# Substitutions in a minibinder against a Bacteroidota sensor histidine kinase

Target, a two-component system sensor histidine kinase from Bacteroidota (possibly a single domain): MEEKTYPSILIAEDVESNFLYLKAVLSKLNATIYWAKNGIEAVEICENNSIDLVFMDLQMPEMNGYEATEILKKKFPMLPIVAQTAFAMSDDREKALDAGCDDYLAKPIKSKDLLSVVEKFIKL

Starting design, a 90-residue minibinder: PSEERRIELLRLMKEEADRFTSGVLKYVAKGKMPISMEQQVLGFVDDELESLGKKYARKGLDSKSIREFAAKNRKEAHAEVRRGFAAQLQ

Predicted complex (target, then binder):
């Protein structure tokens, strides 16, 4: 049997430039990158695809990232979800963890920090 | 390492550096990244060069070669990034 497919990473981010930056940082990895523009899309993509890691912007409009995280953790308890937040305050970290996030990155997201978190949850 | 091995390692390191720079510059060139992201992109270049330096140190490349490569490549890559964003203002 051959080694299996590349991991799948979902980026839930409503701003295209932010998504493209994260995609560019992750492009050095052999990974399939999915883009969700809101929480509803994030849930749908996870329901219809095998996703190994989610980067969730918690402050997306419509179904926000907190709501999407709670839904995804109920449906996929083992799916790692890493929060993206505009503020690196302890209150934001606590809210992310209470919603079920497995880790947290403060914006602007540095490429080194993003890649370090990927290595934490996905064997590459 | 031998002079031949040193030259080969530098060539490989350059190829990798060019790949990560071009990977982000294509979006800058298409106008898909606003000028407000310029510092974040420059930081990406710096972070990737640091990572490359550690990788090639493990492969046996000497520290002087790594420092000289990183300084030159950073200067070149930063100039390319700044030109890409400046072109959006034209």
């Amino acid at each position: 049997m051959e080694e299996k497919t590349y991991p799948s990473i979902l980026i839930a981010e409503d701003v295209e430039s932010n998504f493209l930056y994260l995609k560019a940082v992750l492009s050095k990895l052999n990974a399939t990158i999915y883009w969700a523009k809101n929480g509803i899309e994030a849930v749908e993509i996870c329901e219809n695809n095998s996703i190994d890691l989610v980067f969730m912007d918690l402050q997306m409009p419509e179904m926000n990232g907190y709501e999407a995280t709670e839904i995804l953790k109920k449906k996929f308890p083992m799916l790692p979800i890493v929060a993206q937040t505009a503020f690196a305050m302890s209150d934001d970290r606590e809210k992310a963890l209470d919603a079920g996030c497995d880790d947290y990155l403060a914006k602007p997201i540095k490429s080194k920090d993003l890649l370090s978190v990927v290595e934490k949850f996905i064997k590459l | 390492p031998s002079e031949e091995r040193r030259i080969e390692l530098l060539r490989l390191m350059k190829e990798e550096a060019d790949r990560f720079t071009s990977g982000v510059l294509k979006y800058v060139a298409k106008g898909k990244m606003p000028i407000s992201m310029e510092q974040q992109v420059l930081g990406f270049v710096d972070d990737e060069l640091e990572s490359l330096g550690k990788k090639y140190a493990r492969k046996g490349l000497d520290s002087k070669s790594i420092r000289e490569f990183a300084a030159k490549n950073r200067k070149e890559a930063h100039a390319e990034v700044r030109r890409g964003f400046a072109a959006q203002l034209q």

The site comprised a target helix running through Ser17, Leu20, Tyr21, Ala24 and Val25, the loop residue Lys28 beyond it, and a second segment from Pro108 to Leu115. The binder faced it with helix 1, helix 2 and the loop between them. All structures and binding effects described here were computed, and none were measured. Each variant was compared with the working design, the best sequence up to that point.

## 1. E48D

E48D made the modelled interaction much weaker. In the starting design, Glu48 on binder helix 2 lay against target Lys28 and formed a salt bridge with it. Aspartate keeps the charge but is one methylene shorter, so it may have lacked the reach for that pairing. The variant could not be placed reliably on the target, and Glu48 was retained.

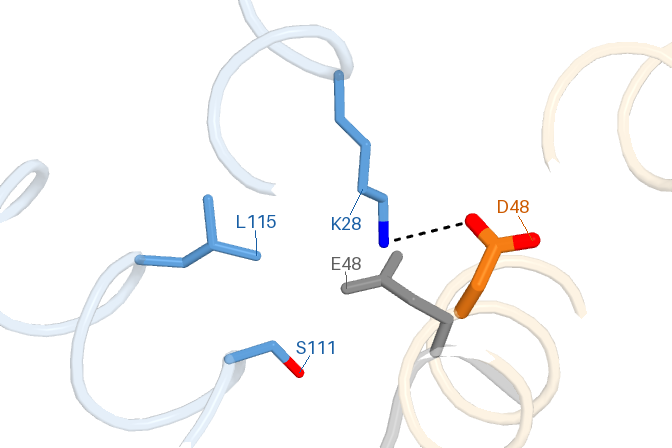
E48D near target Lys28, Ser111 and Leu115, with the old side chain in gray, the new one in orange and target residues in blue. The close-ups each come from a single predicted structure, whose polar contacts are dashed; the text follows the consensus of the predictions, so the two can differ.

## 2. D47T

D47T was predicted to impair binding severely. Asp47, on binder helix 2, had hydrogen-bonded to target Ser111 and to the backbone of target Lys112, while also resting against that lysine. No dependable bound structure emerged with threonine. Its neutral, branched side chain was probably a poor replacement for a carboxylate accepting hydrogen bonds, and the aspartate stayed.

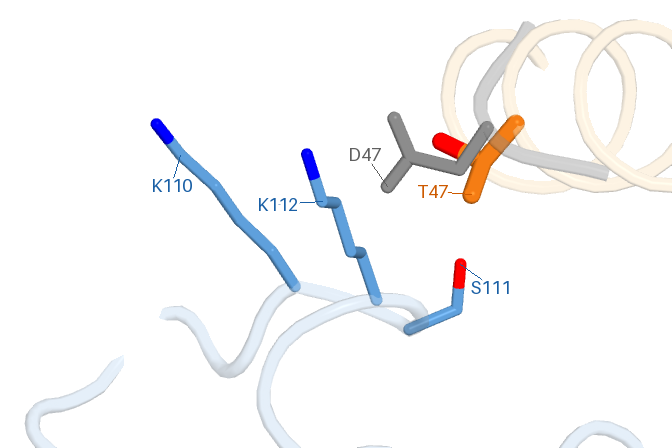
D47T with target Lys110, Ser111 and Lys112.

## 3. F44V

F44V was expected to hurt binding considerably and was not kept. The ring of Phe44 had extended from binder helix 2 to target Val25 and Ser111. Valine is much shorter and less favorable in a helix, so it may have left a gap or unsettled the backbone. The variant's position on the target was too uncertain to tell.

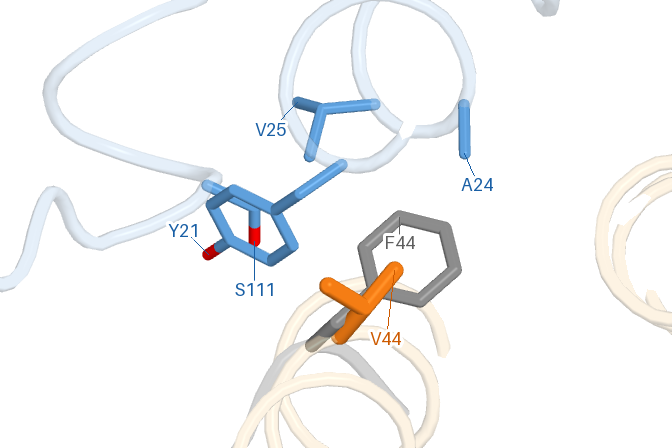
F44V with target Tyr21, Ala24, Val25 and Ser111.

## 4. M33F

M33F left the modelled interaction essentially unchanged. Met33, in the binder loop, had touched target Leu20 and Tyr21, and phenylalanine kept those contacts while also reaching target Ser17. The position appeared to have room for a ring, but the wider contact brought no predicted benefit. The starting sequence remained the working design.

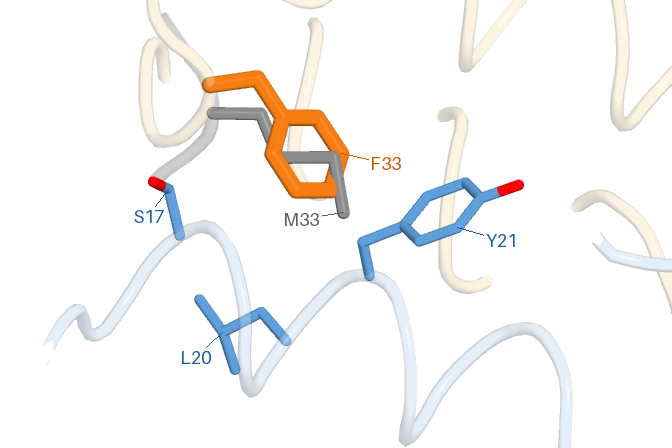
M33F beside target Ser17, Leu20 and Tyr21.

## 5. E50W

With E50W, the modelled interaction became weaker. Glu50 on binder helix 2 had formed a salt bridge with target Lys112, which the uncharged tryptophan could not supply. Loss of that pairing was a plausible cause, although the variant's binding geometry was unresolved. The substitution was dropped.

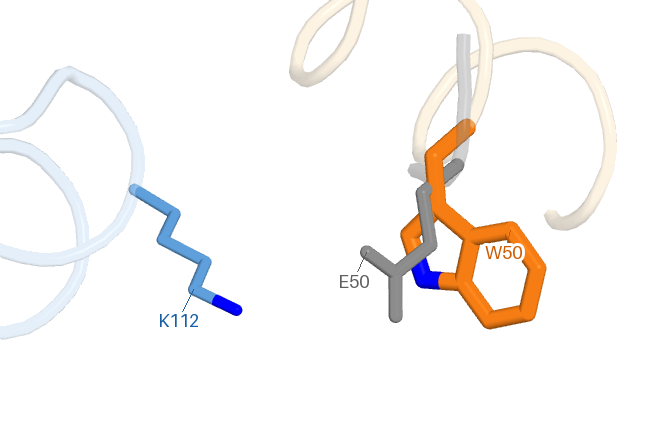
E50W beside target Lys112.

## 6. F44R

F44R greatly impaired predicted binding. It put a charged side chain where binder Phe44 had met target Val25 and Ser111, and the resulting complex could not be modelled with confidence. Burying a guanidinium group beside a valine is costly without a compensating partner, and nearby target Lys28 may have added repulsion. Phe44 was retained.

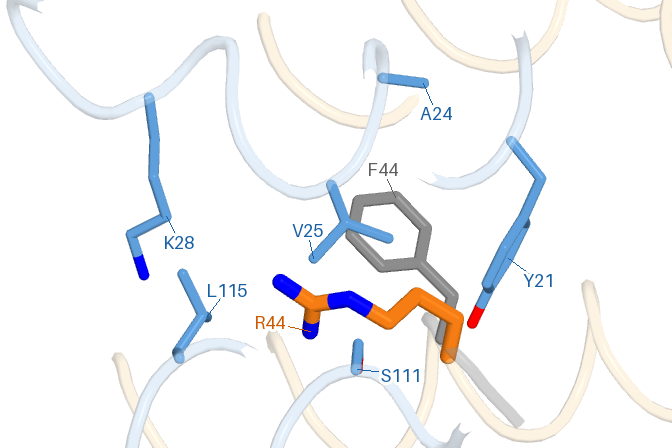
F44R, laid onto the earlier design's pose, with target Tyr21, Ala24, Val25, Lys28, Ser111 and Leu115.

## 7. E48Y

For E48Y, the prediction was a much weaker interaction, and the variant was set aside. Tyrosine has ample length but lacks the charge with which binder Glu48 had paired with target Lys28. Its own contacts could not be assigned reliably. Taken with E48D, this suggested that the position needed both reach and negative charge.

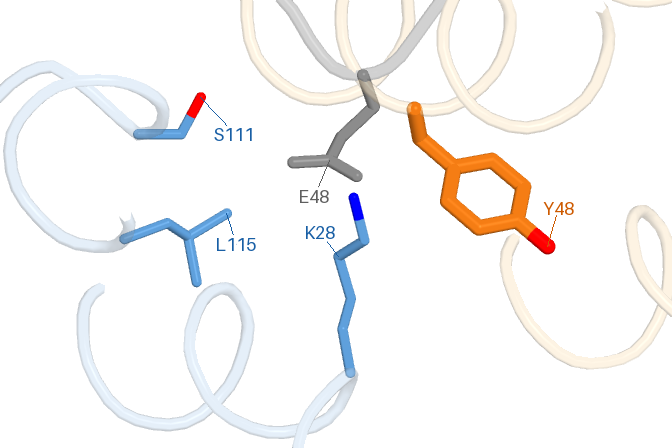
E48Y with target Lys28, Ser111 and Leu115.

## 8. M33L

M33L was predicted to improve binding and entered the working design. Whereas methionine in the binder loop had contacted target Leu20 and Tyr21, leucine lay against target Ser17 and Tyr21. Reaching Ser17 could not alone explain the gain, because phenylalanine had done so too. Leucine, less flexible than methionine and smaller than phenylalanine, may simply have fitted this surface better.

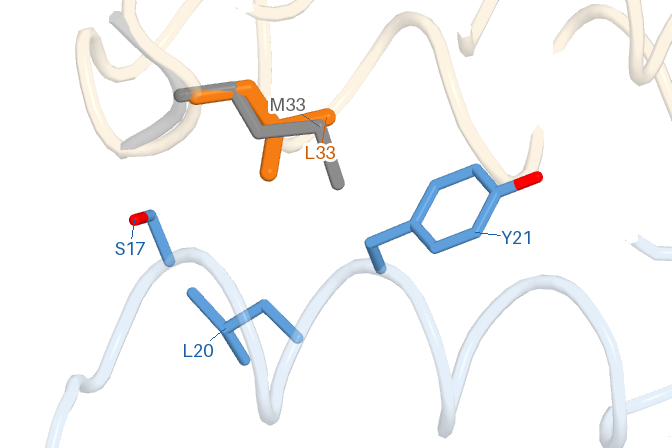
M33L beside target Ser17, Leu20 and Tyr21.

## 9. F20N

F20N made the modelled interaction much stronger. Phe20 on binder helix 1 had made no persistent contact with the target, whereas asparagine rested against target Lys28. A small polar side chain plausibly suited the surroundings of this lysine better than a bulky hydrophobic ring. The gain came despite the loss of a salt bridge between binder Lys32 and target Glu16. The working design now carried F20N/M33L.

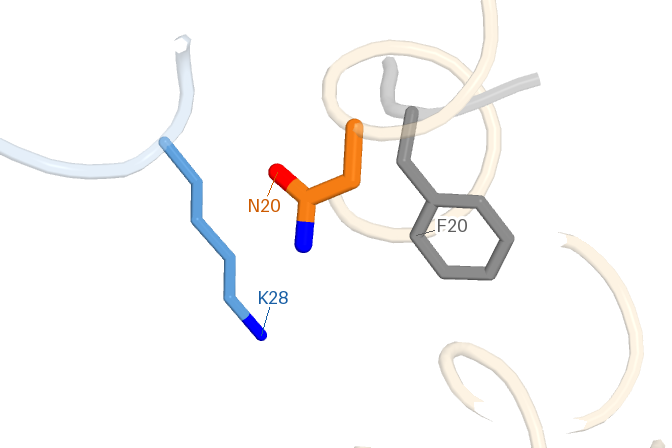
F20N beside target Lys28.

## 10. N20D

N20D was expected neither to help nor to hurt appreciably. Aspartate on binder helix 1 touched target Lys28 as asparagine had, and no salt bridge appeared. The similar outcomes suggested that small size and polarity mattered more here than charge. Asn20 stayed in the working design.

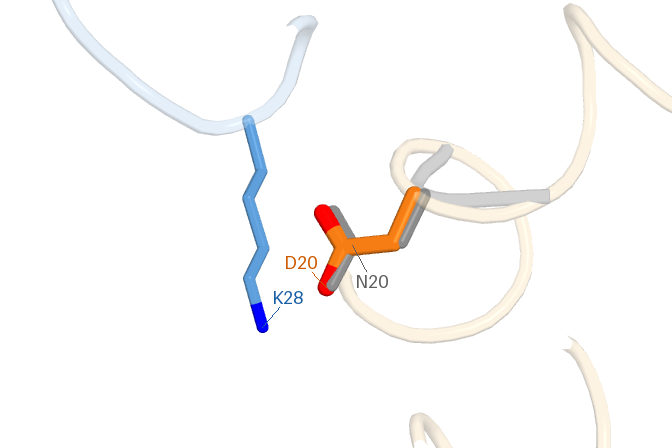
N20D beside target Lys28.

## 11. E48K

E48K sharply weakened the modelled interaction and was rejected. It replaced the salt bridge from binder Glu48 to target Lys28 with a potentially repulsive pair of lysines, and no trustworthy bound arrangement was obtained. This agreed with the other substitutions at position 48 in pointing to a need for a long acidic side chain.

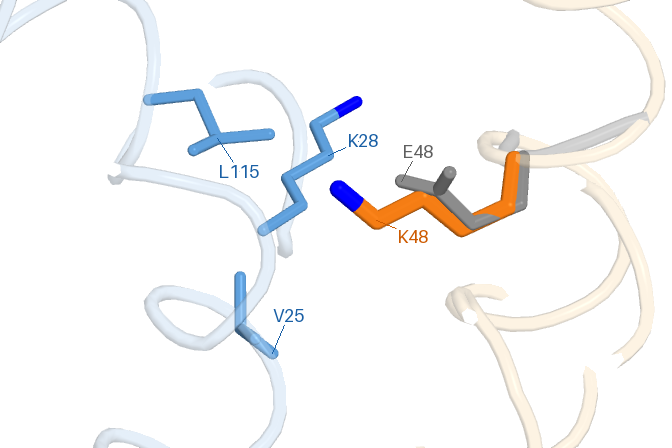
E48K, laid onto the earlier design's pose, with target Val25, Lys28 and Leu115.

## 12. F44Q

After F44Q, predicted binding was about the same, so Phe44 remained. Glutamine kept the contact with target Ser111 and exchanged target Val25 for Tyr21. Elsewhere, binder Leu33 regained a contact with target Tyr21 that the working design lacked, and binder Gln40 gained a backbone hydrogen bond with that tyrosine while leaving target Pro108. Glutamine is longer than valine and, unlike arginine, neutral, which may explain its tolerance, although those variants were made in the starting design.

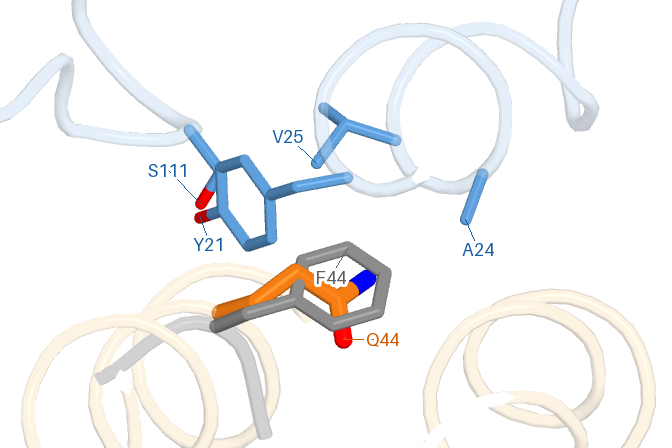
F44Q with target Tyr21, Ala24, Val25 and Ser111.

## 13. L33P

L33P was expected to hurt binding badly. In the working design, binder Leu33 had rested on target Ser17. Proline held no lasting contact with the target, and neighboring binder Lys32 also lost its contact with target Leu20. Because methionine, phenylalanine and leucine had all been accommodated, the constrained backbone of proline probably distorted the loop. Leu33 was kept.

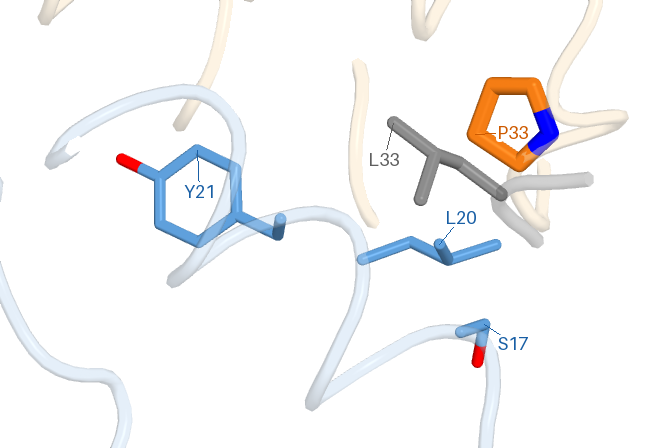
L33P beside target Ser17, Leu20 and Tyr21.

## 14. V24Y

V24Y produced a far weaker modelled interaction and was discarded. Val24 on binder helix 1 had sat directly against target Ala24, a pairing of small side chains that lets helices approach closely. Tyrosine was probably too large for that space, although the variant gave no reliable complex in which to confirm a clash.

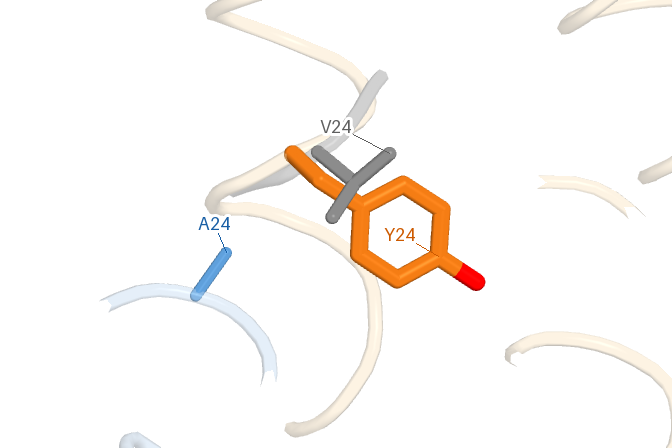
V24Y opposite target Ala24.

## 15. Q40Y

Q40Y was predicted to impair binding greatly. Gln40 on binder helix 2 had contacted target Tyr21 and Pro108 and hydrogen-bonded to the backbone of target Ile109. Tyrosine preserved the packing but lost the hydrogen bond. The glutamine amide therefore seemed to satisfy a backbone group in the target loop that the tyrosine hydroxyl was not placed to meet. Gln40 was retained.

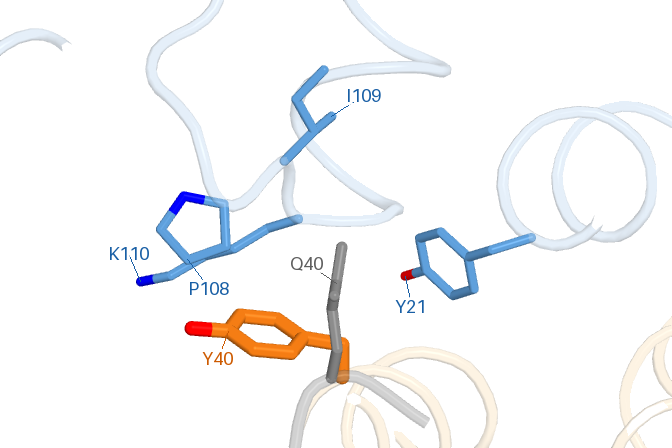
Q40Y with target Tyr21, Pro108, Ile109 and Lys110.

## 16. Q40F

With Q40F, the modelled interaction was again much weaker. Phenylalanine lay against target Tyr21 and Pro108, as binder Gln40 had, and a backbone hydrogen bond with Tyr21 appeared. The bond to target Ile109 was missing with both aromatic residues, supporting the inference that packing could not replace it. The working design was unchanged.

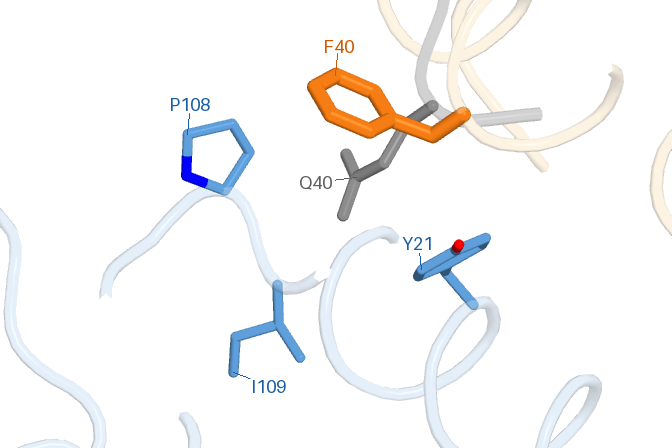
Q40F with target Tyr21, Pro108 and Ile109.

## 17. G23L

G23L was expected to help binding. Gly23 on binder helix 1 had only grazed target Ala24, whereas leucine settled against it, and binder Val41 gained a contact with target Tyr21. Both the added nonpolar surface and the greater helical preference of leucine may have contributed. The substitution was carried forward, giving F20N/G23L/M33L.

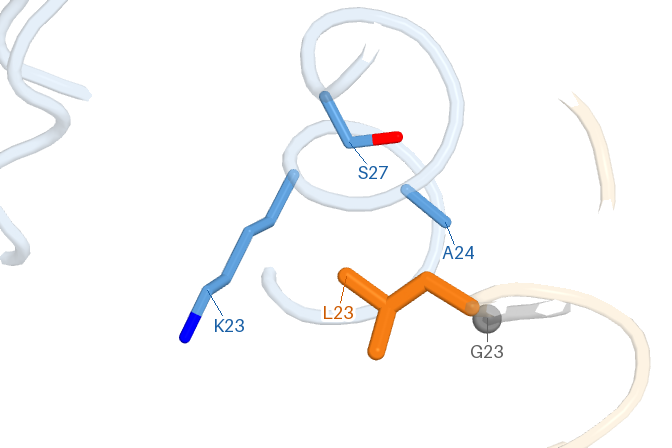
G23L with target Lys23, Ala24 and Ser27.

## 18. Y27E

Y27E weakened the modelled interaction and was not adopted. Tyr27 on binder helix 1 had covered target Leu20 and Ala24, but glutamate made only glancing contact with Leu20. A new contact between binder Leu23 and target Ser27 did not make up the difference. This nonpolar patch appeared better matched by a broad ring than by a carboxylate.

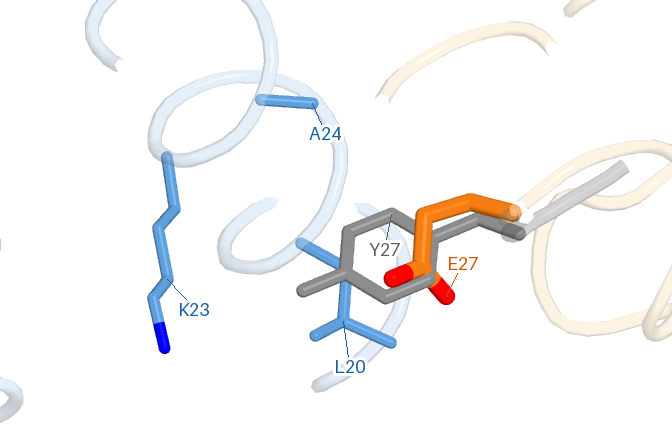
Y27E with target Leu20, Lys23 and Ala24.

## 19. A17F

A17F had no appreciable effect on predicted binding. Neither alanine nor phenylalanine at this position on binder helix 1 maintained contact with the target. The added hydrophobic surface presumably lay too far from the site to contribute, and Ala17 was retained.

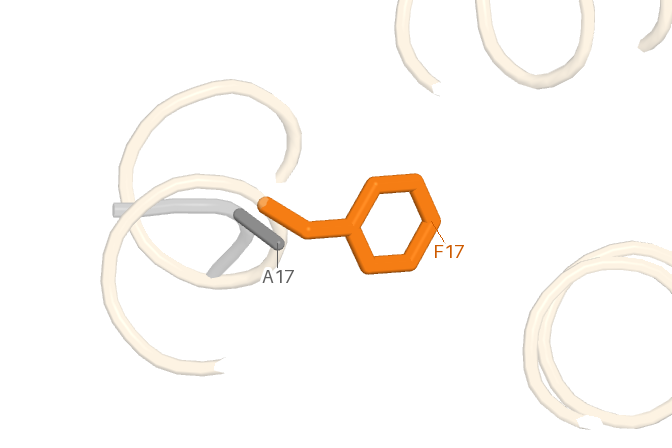
A17F, with no target residue close enough to be drawn.

## Final design

The best design of the series carried F20N/G23L/M33L. Its interface was modelled with confidence, and its predicted interaction was much stronger than that of the starting design.

Final sequence: PSEERRIELLRLMKEEADRNTSLVLKYVAKGKLPISMEQQVLGFVDDELESLGKKYARKGLDSKSIREFAAKNRKEAHAEVRRGFAAQLQ

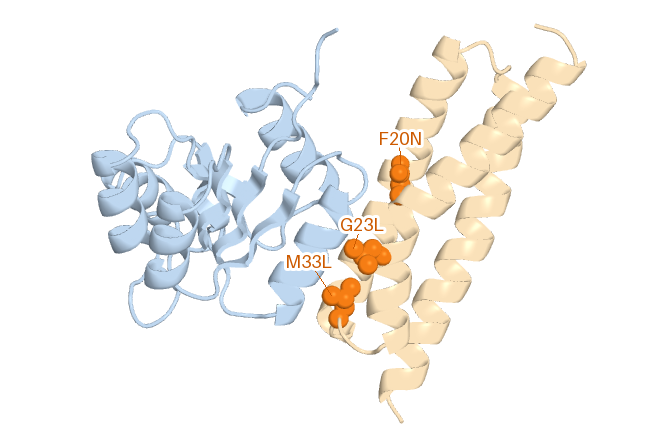
The final complex, with the target in pale blue, the binder in pale orange and the side chains that differ from the start as orange spheres.

## What the predictions favored

On binder helix 2, the predictions favored precisely matched polar groups: Gln40 for the backbone of target Ile109, Asp47 for target Ser111 and Lys112, and Glu48 and Glu50 for salt bridges with target Lys28 and Lys112, respectively. Binder position 44 appeared to need a neutral side chain of sufficient length, with phenylalanine and glutamine faring alike. Binder Met37 and Val41 also contacted target Tyr21 but were not varied.

On binder helix 1 and the loop, the preference was for hydrophobic residues sized to the target helix. Binder Leu23, Val24 and Tyr27 surrounded target Ala24, with Tyr27 extending to target Leu20, while binder Leu33 met target Ser17 and Tyr21. Binder position 20, beside target Lys28, favored a small polar residue, either asparagine or aspartate.

The predictions argued against shortening Glu48, replacing the interface acids with neutral or basic residues, or exchanging Gln40 for an aromatic ring. They also disfavored valine or arginine at binder position 44, a bulky ring at 24, glutamate at 27 and proline at 33. Added hydrophobic bulk was expected to help where it met nonpolar target surface with room to spare, as at binder position 23, and to hurt where it displaced a hydrogen bond or salt bridge.